Client: My target is a DUF497-containing protein from Alphaproteobacteria: MFLTEFEWDESKRLSNIDKHGIDFEDAIEVFLSPLIVAARSMGDEERHIAVGTAAGHVIAVVYTMRSGRCRVISARKARTNERKAYHAQVLGRHSSGTNGLEQG

My starting nanobody is: QVKLQESGGGLVQPGGSLRLSCASSVPLTSFLLSGWYRQAPGKQRELVAGIQKYGETNYADSVKGRFTISRDDAKNTVFLQMNSLTTEDTAVYYCNAVQFKRKRLVEYWGQGTQVTVSS

Structure prediction before any mutation:
């Protein structure tokens, strides 16, 4: 399913810029290019981590799905292990043009 | 009102080159992603190349190493340099761009330009 609708808490968007230097409005770019996705149950909600390129970096975006909308929770630069996993998955396939959610 | 206009298509022999241009009526920096798709007769439209706001590129496997996407923000134009063309590259090529507006991704498409690779 192609993600086209997004939402977030505005105060979280602003604090994410302050903490991580990444605007959620730029972070959603990760969904428009090759990415890897991990899904985890975290307490009483299910969260996903998308790792891909956006805002000039390899980033990790934490999100949930709510009624067909992607709710962005946080966005940060990818950690070393996340970057390695992303590059192994994406470069190992020589992928381009692959847009979608994938577990790596 | 975002408008995308392609140019540069035409007839070329196998092994030849073409450069496609996509002129945008708005700054390219307003797009999260811009790029090129193509559609050959009887086939589904497929991604050829994309370029993100900050310059990261991606390519379909079938064109990697032969095609180069680039952008000139001062001219509001995205380019596709196509080298080593084969008959398999014959298609209508469409410019595409994506904006984020009112919490929604909005796609825009050009009208397309024909590329024909033939002896």
């Amino acid at each position: 399913m192609f993600l086209t609708e997004f939402e977030w808490d505005e105060s979280k968007r602003l604090s994410n810029i302050d903490k991580h230097g990444i605007d959620f409005e730029d972070a959603i770019e990760v969904f428009l290019s090759p990415l890897i996705v991990a899904a985890r149950s975290m307490g009483d909600e299910e969260r996903h981590i998308a790792v891909g390129t956006a805002a000039g970096h390899v980033i990790a975006v934490v999100y949930t799905m709510r009624s067909g909308r992607c709710r962005v929770i946080s966005a940060r630069k990818a950690r070393t292990n996340e970057r390695k996993a992303y590059h192994a998955q994406v470069l190992g396939r020589h992928s381009s043009g692959t847009n979608g959610l994938e577990q790596g | 009102q975002v408008k995308l206009q392609e140019s540069g298509g035409g007839l070329v022999q196998p092994g030849g080159s073409l450069r496609l241009s996509c002129a945008s009526s708005v700054p390219l920096t307003s797009f999260l992603l811009s790029g090129w798709y193509r559609q050959a007769p009887g086939k589904q439209r497929e991604l050829v190349a994309g370029i993100q706001k900050y310059g990261e590129t991606n390519y379909a496997d079938s064109v990697k190493g032969r095609f180069t996407i680039s952008r000139d923000d001062a001219k509001n134009t995205v380019f596709l340099q196509m080298n080593s063309l084969t008959t398999e590259d014959t298609a209508v090529y469409y410019c595409n761009a994506v904006q984020f507006k009112r919490k929604r991704l909005v796609e825009y498409w050009g009208q397309g330009t024909q590329v024909t690779v033939s002896s």

Where does it sit?

Consultant: The structures and binding outcomes here are all computed, not measured, and may be mistaken. With each chain numbered sequentially, rather than by an antibody scheme, CDR3 pairs its backbone with target Thr4 and Phe6. CDR1 covers target helix residues Ile28 and Leu32, while CDR2 reaches the target's acidic Asp26 and Glu29 and the surface around Thr53.

Client: As a first step, would Leu33→Gly, Glu56→Thr, Asn58→Asp and Tyr59→Ser be preferred over the start?

Consultant: No, the start is predicted to bind better and remains the current lead. Binder positions 33, 56 and 58 largely give up their packing against target Leu32, Thr53 and Pro34, respectively, which probably explains the loss.

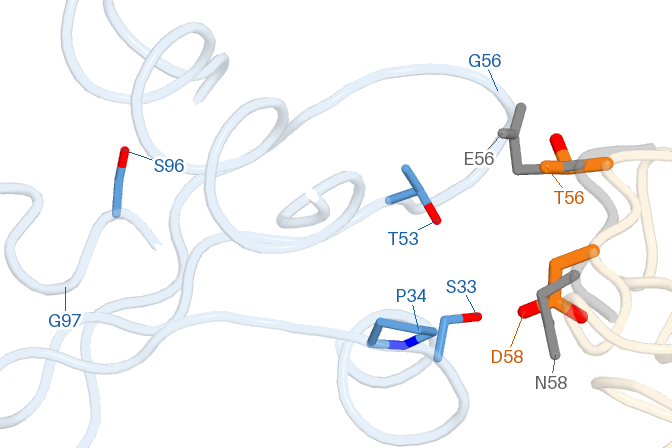
Asn58→Asp and Glu56→Thr near target Pro34, Thr53 and Gly56, with old side chains gray, new ones orange and target residues blue. Here and below, any dashes link polar atoms that lie close in one sampled model; the text goes by what most predictions agree on, which may be fewer bonds.

Client: Are Ser30→Ile and Arg104→Lys deleterious to binding?

Consultant: No, they are predicted to be neutral, so the current lead stays. Binder position 30 makes no lasting contact, and lysine preserves arginine's salt bridge to target Glu5.

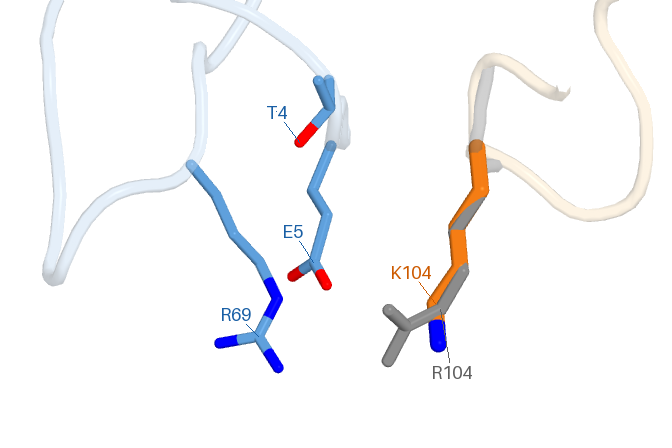
Arg104→Lys beside target Thr4, Glu5 and Arg69.

Client: Do Leu32→Thr, Tyr54→Trp, Asn58→Leu and Arg104→Lys weaken the interaction?

Consultant: Yes, the modelled interaction weakens greatly, leaving no reliable pose. Binder Leu32 normally covers target Ile28 and Leu32, and Tyr54 rests on target Ala55 and Gly56. Either fit might suffer.

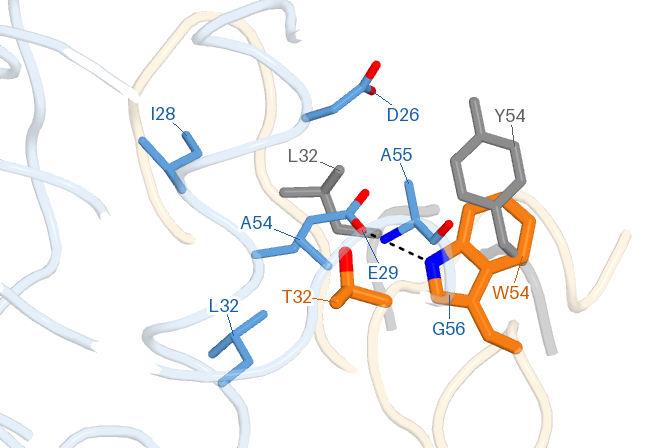
Tyr54→Trp and Leu32→Thr near target Ile28, Leu32, Ala55 and Gly56.

Client: Do Leu33→Ile and Phe100→Val tend to improve or spoil binding?

Consultant: They are predicted to spoil it badly, with no clear placement. Binder Phe100 spans target Phe6, Trp8, Glu25 and Ile28, and valine may be too short for that patch, though the other swap could contribute.

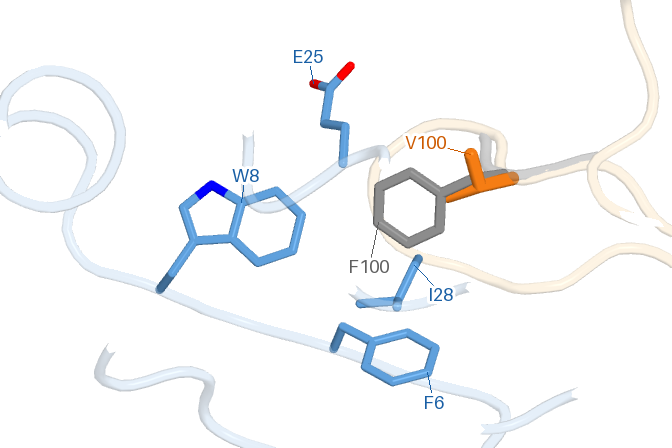
Phe100→Val among target Phe6, Trp8, Glu25 and Ile28.

Client: Would Tyr54→Glu, Tyr59→His, Lys103→Arg and Leu105→Val tighten or loosen the grip?

Consultant: Loosen it sharply, by prediction, and the pose is uncertain. Binder Lys103 and Leu105 form the backbone hydrogen bonds to target Phe6 and Thr4. Valine may pack less well there, and Glu54 brings negative charge toward an acidic surface.

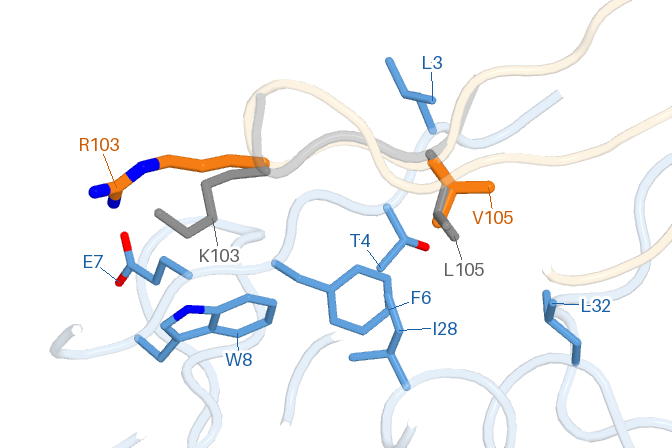
Lys103→Arg and Leu105→Val along target Thr4, Phe6 and Trp8.

Client: Quick question: do Tyr59→Phe and Arg104→Asp make it bind better?

Consultant: No, computed binding is far worse, without a dependable pose. Binder Tyr59 has no stable contact, whereas Arg104 pairs with target Glu5, so repulsion from aspartate is a plausible cause.

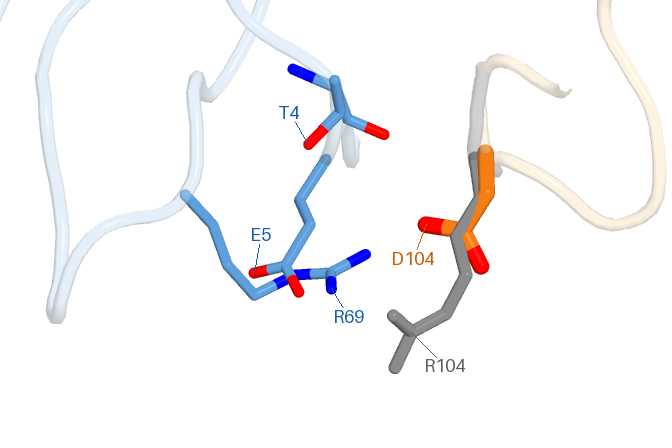
Arg104→Asp beside target Glu5 and Arg69.

Client: Would Gln52→Met with Lys103→Thr be preferred over the current lead?

Consultant: No, the current lead is expected to bind far better, and the variant cannot be placed reliably. Binder Gln52 hydrogen-bonds to target Ser33 and Thr53, a role methionine probably cannot fill. Threonine might also disturb the CDR3 pairing.

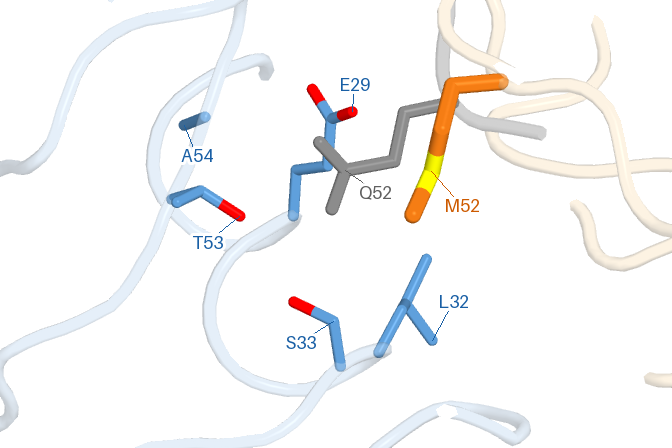
Gln52→Met near target Glu29, Ser33 and Thr53.

Client: Are Gln52→Lys and Lys103→Leu deleterious?

Consultant: No, they come out neutral in prediction and are not adopted. Although the pose shifts, Lys52 keeps those hydrogen bonds and adds a salt bridge to target Glu29. Leu103 retains the backbone bond to target Phe6 and contact with Trp8.

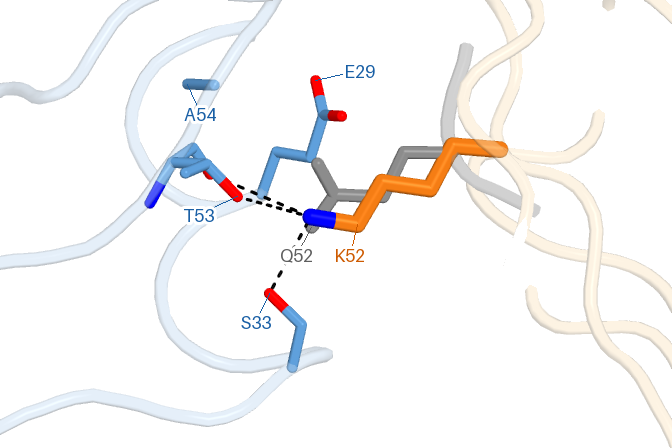
Gln52→Lys near target Glu29, Ser33 and Thr53.

Client: Do Tyr59→His and Phe100→Asp weaken the interaction?

Consultant: Yes, severely in the model, and no convincing pose emerges. Replacing the binder's ring with a charge beside target Phe6, Ile28 and acidic Glu25 is probably costly.

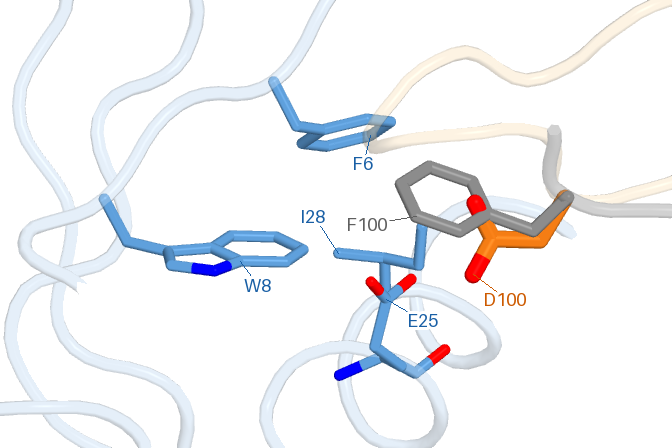
Phe100→Asp among target Phe6, Trp8, Glu25 and Ile28.

Client: Do Lys53→Ser, Glu56→Ser, Phe100→Leu and Arg104→Lys improve or spoil binding?

Consultant: Seemingly neither, by prediction, so the current lead stands. Ser53 loses the salt bridge to target Asp26 but hydrogen-bonds to Glu29. Leu100 still lies against target Glu25 and Ile28, suggesting that a ring is optional.

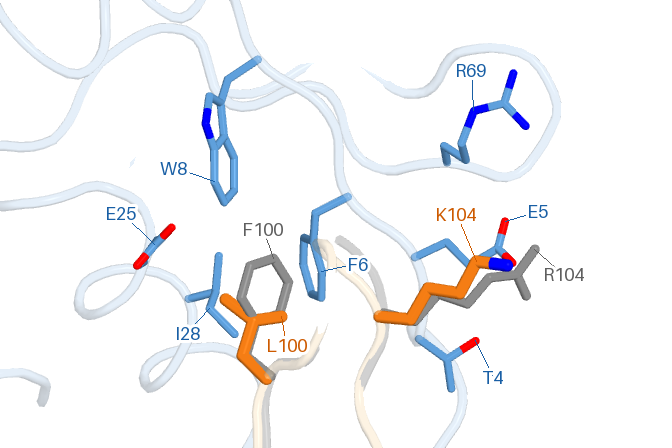
Phe100→Leu and Arg104→Lys near target Glu5, Glu25 and Ile28.

Client: Would Phe100→Val and Lys103→Val tighten or loosen the grip?

Consultant: The predicted grip is much looser, with no trustworthy pose. Both original side chains touch target Trp8, and two short valines may leave that area poorly covered.

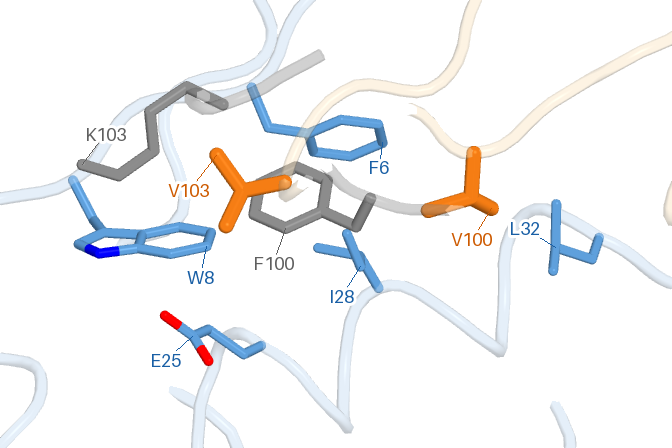
Lys103→Val and Phe100→Val near target Phe6, Trp8 and Ile28.

Client: Do Leu32→Phe, Glu56→Lys, Phe100→Leu and Lys103→Asn make it bind better?

Consultant: No, it is expected to bind far worse. Leu100 is tolerated in an earlier step, which points toward the other swaps or their combination, but without a credible pose the contacts cannot settle it.

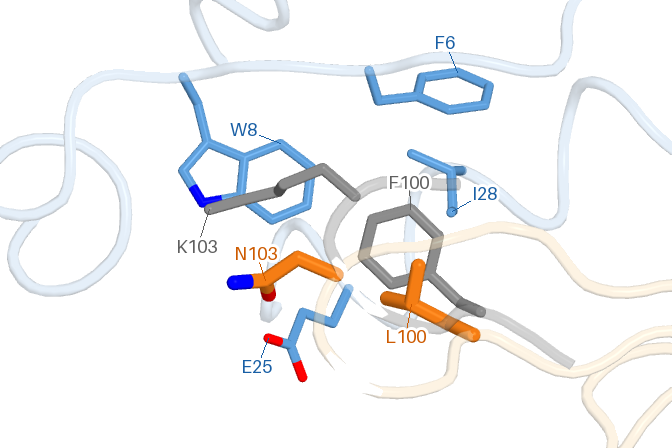
Lys103→Asn and Phe100→Leu, laid onto the earlier design's pose, near target Phe6, Trp8 and Ile28.

Client: Would Leu33→Phe with Tyr54→Phe be preferred for engaging the target?

Consultant: Yes, it is predicted to bind better and becomes the current lead. Phe33 keeps the contact with target Leu32, perhaps covering it more fully. Lacking the hydroxyl, Phe54 meets target Asp26 and Ala55 instead of Ala55 and Gly56. Either swap could supply the gain.

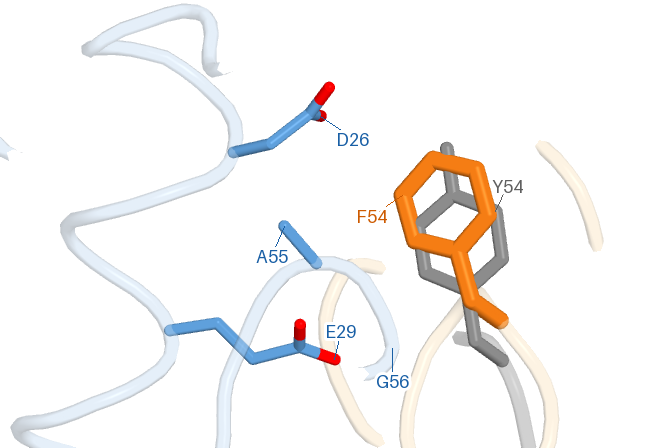
Tyr54→Phe near target Asp26, Ala55 and Gly56.

Client: Are Leu32→Asn, Lys53→Arg, Phe100→Leu and Arg104→Thr deleterious?

Consultant: No, together they are computed to be advantageous, and all four carry forward. Asn32 trades hydrophobic contacts for a hydrogen bond to target Glu29, which binder Gln52 now also bonds. Arg53 keeps the bridge to target Asp26, and Leu100 touches target Glu25 and Ile28. The new polar contacts may outweigh Thr104's loss of the bridge to target Glu5.

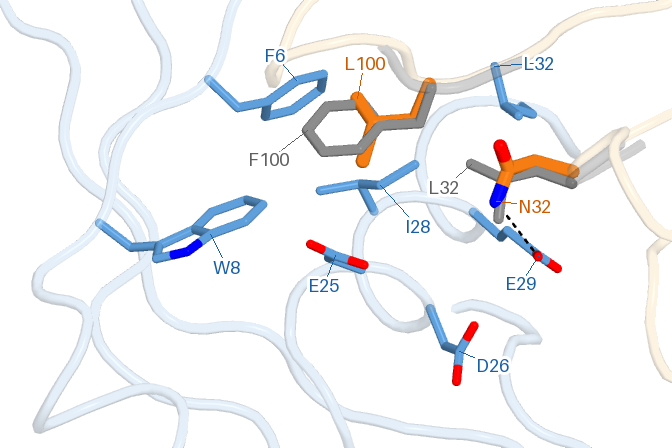
Phe100→Leu and Leu32→Asn near target Glu25, Ile28 and Glu29.

Client: Do Arg53→Ser, Phe54→Tyr, Glu56→Ser and Asn58→Phe tend to improve or spoil binding?

Consultant: They spoil predicted binding badly. The binder shifts, its positions 53, 54 and 56 disengage, and its Asn32 and Gln52 lose their bonds to target Glu29. Bulky Phe58 settles against target Pro34 and Val90, possibly drawing the loop away.

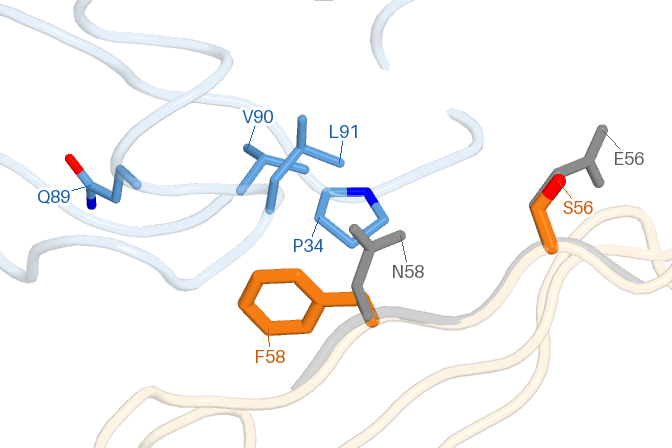
Asn58→Phe and Glu56→Ser, with the old binder laid onto the new pose, alongside target Pro34 and Val90.

Client: Would Phe54→Trp and Val98→Leu tighten or loosen the grip?

Consultant: Loosen it greatly, in the model. Leu98 still touches target Leu32, but the pose moves, Trp54 finds no steady partner, and binder Asn32 lets go of target Glu29. The larger side chains may not fit the previous arrangement.

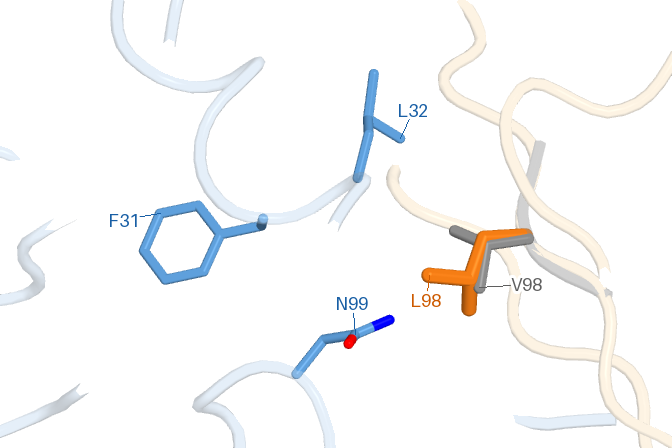
Val98→Leu, with the old binder laid onto the new pose, near target Phe31 and Leu32.

Client: Do Ser34→Met and Glu56→Ser make it bind better?

Consultant: Yes, predicted binding goes up, and this becomes the current lead. Ser56 stays against target Thr53 and loses a bond to the Gly56 backbone, but removes a negative charge near target Glu29. That relief may explain the gain, though Met34, which has no consistent target contact, could help indirectly.

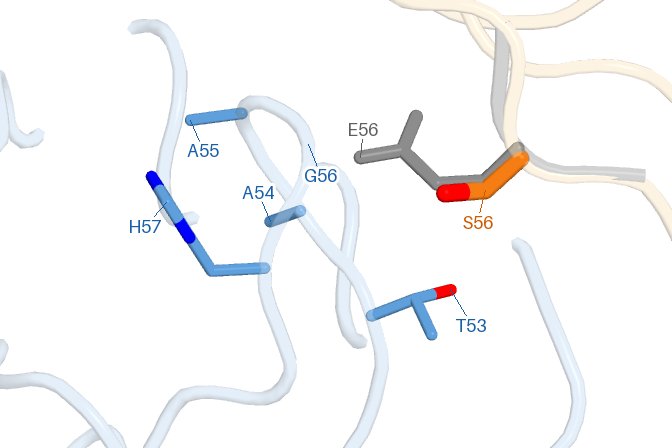
Glu56→Ser near target Thr53 and Gly56.

Client: Would Asn32→Phe with Thr104→Lys be preferred over the current lead?

Consultant: No, the current lead is predicted to bind far better. Phe32 lies on target Ile28 and Leu32, giving up the hydrogen bond to Glu29, and binder Gln52 loses its bond to that residue too. Lys104 restores the bridge to target Glu5, apparently without compensating.

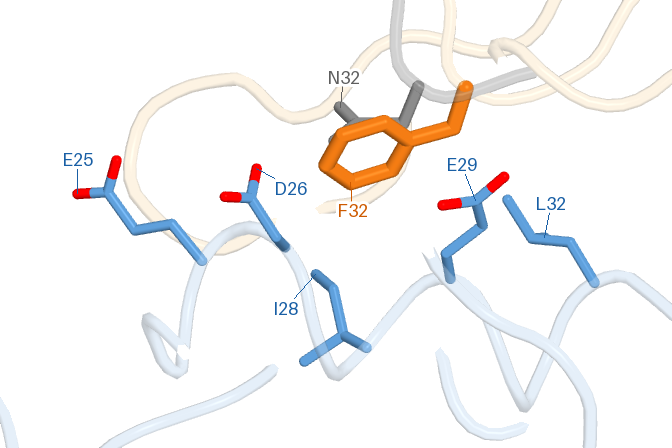
Asn32→Phe near target Ile28, Glu29 and Leu32.

Client: Do Asn32→Met, Arg53→Ser, Phe54→Tyr and Thr104→Arg weaken the interaction?

Consultant: Yes, the computed interaction is much weaker. Met32 touches target Glu29 without hydrogen-bonding, and Ser53 offers a hydrogen bond in place of salt bridges to target Asp26 and Glu29. A poorer hold on the acidic helix is the likely reason.

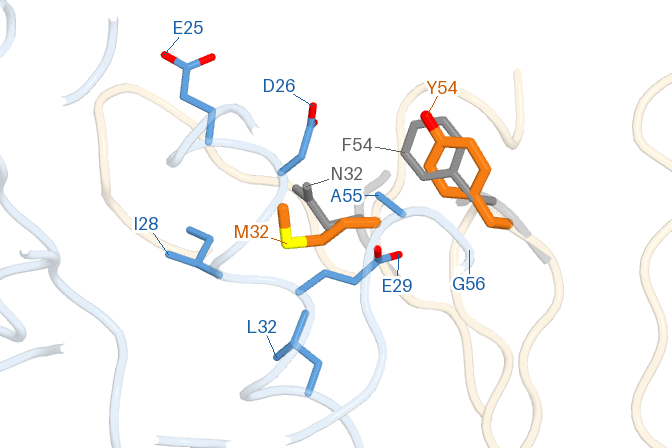
Asn32→Met and Phe54→Tyr near target Asp26, Glu29 and Ala55.

Client: Which design is best overall?

Consultant: The current lead, which is predicted to bind far better than the start, with a confidently modelled interface. It carries Leu32→Asn, Leu33→Phe, Ser34→Met, Lys53→Arg, Tyr54→Phe, Glu56→Ser, Phe100→Leu and Arg104→Thr.

Its sequence is: QVKLQESGGGLVQPGGSLRLSCASSVPLTSFNFMGWYRQAPGKQRELVAGIQRFGSTNYADSVKGRFTISRDDAKNTVFLQMNSLTTEDTAVYYCNAVQLKRKTLVEYWGQGTQVTVSS

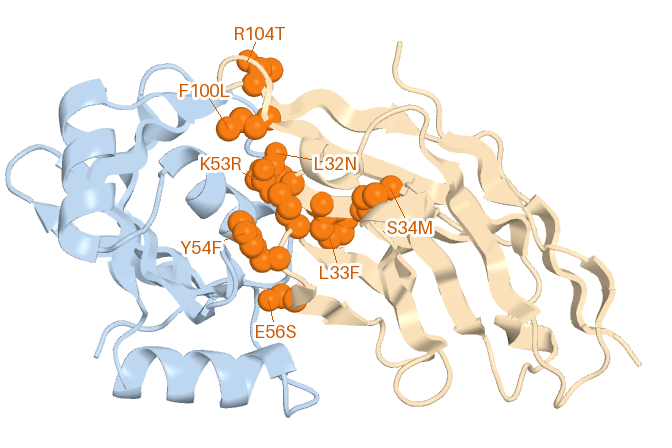
The whole final complex, with the target pale blue, the binder pale orange and side chains that differ from the start as orange spheres.

Client: So what does this target want from a binder?

Consultant: The predictions favor hydrogen-bond donors and positive charge facing the acidic helix. Binder Asn32 and Gln52 bond to target Glu29, Gln52 also reaches target Ser33 and Thr53, and Arg53 pairs with target Asp26 and Glu29. Around these they favor hydrophobic cover: Phe33 and Val98 on target Leu32, Phe54 on target Ala55, and leucine or phenylalanine at 100 by target Phe6 and Ile28. The backbone pairing through binder positions 103 and 105 persists in every lead, while a salt bridge from 104 appears dispensable.

Because the swaps come in groups, single-position lessons are inferences. On the binder, the predictions lean toward a small, neutral residue at 56, and against valine at 100, acids at 54, 100 or 104, tryptophan at 54, bulky hydrophobics at 58, and giving up the hydrogen bonds at 32 and 52.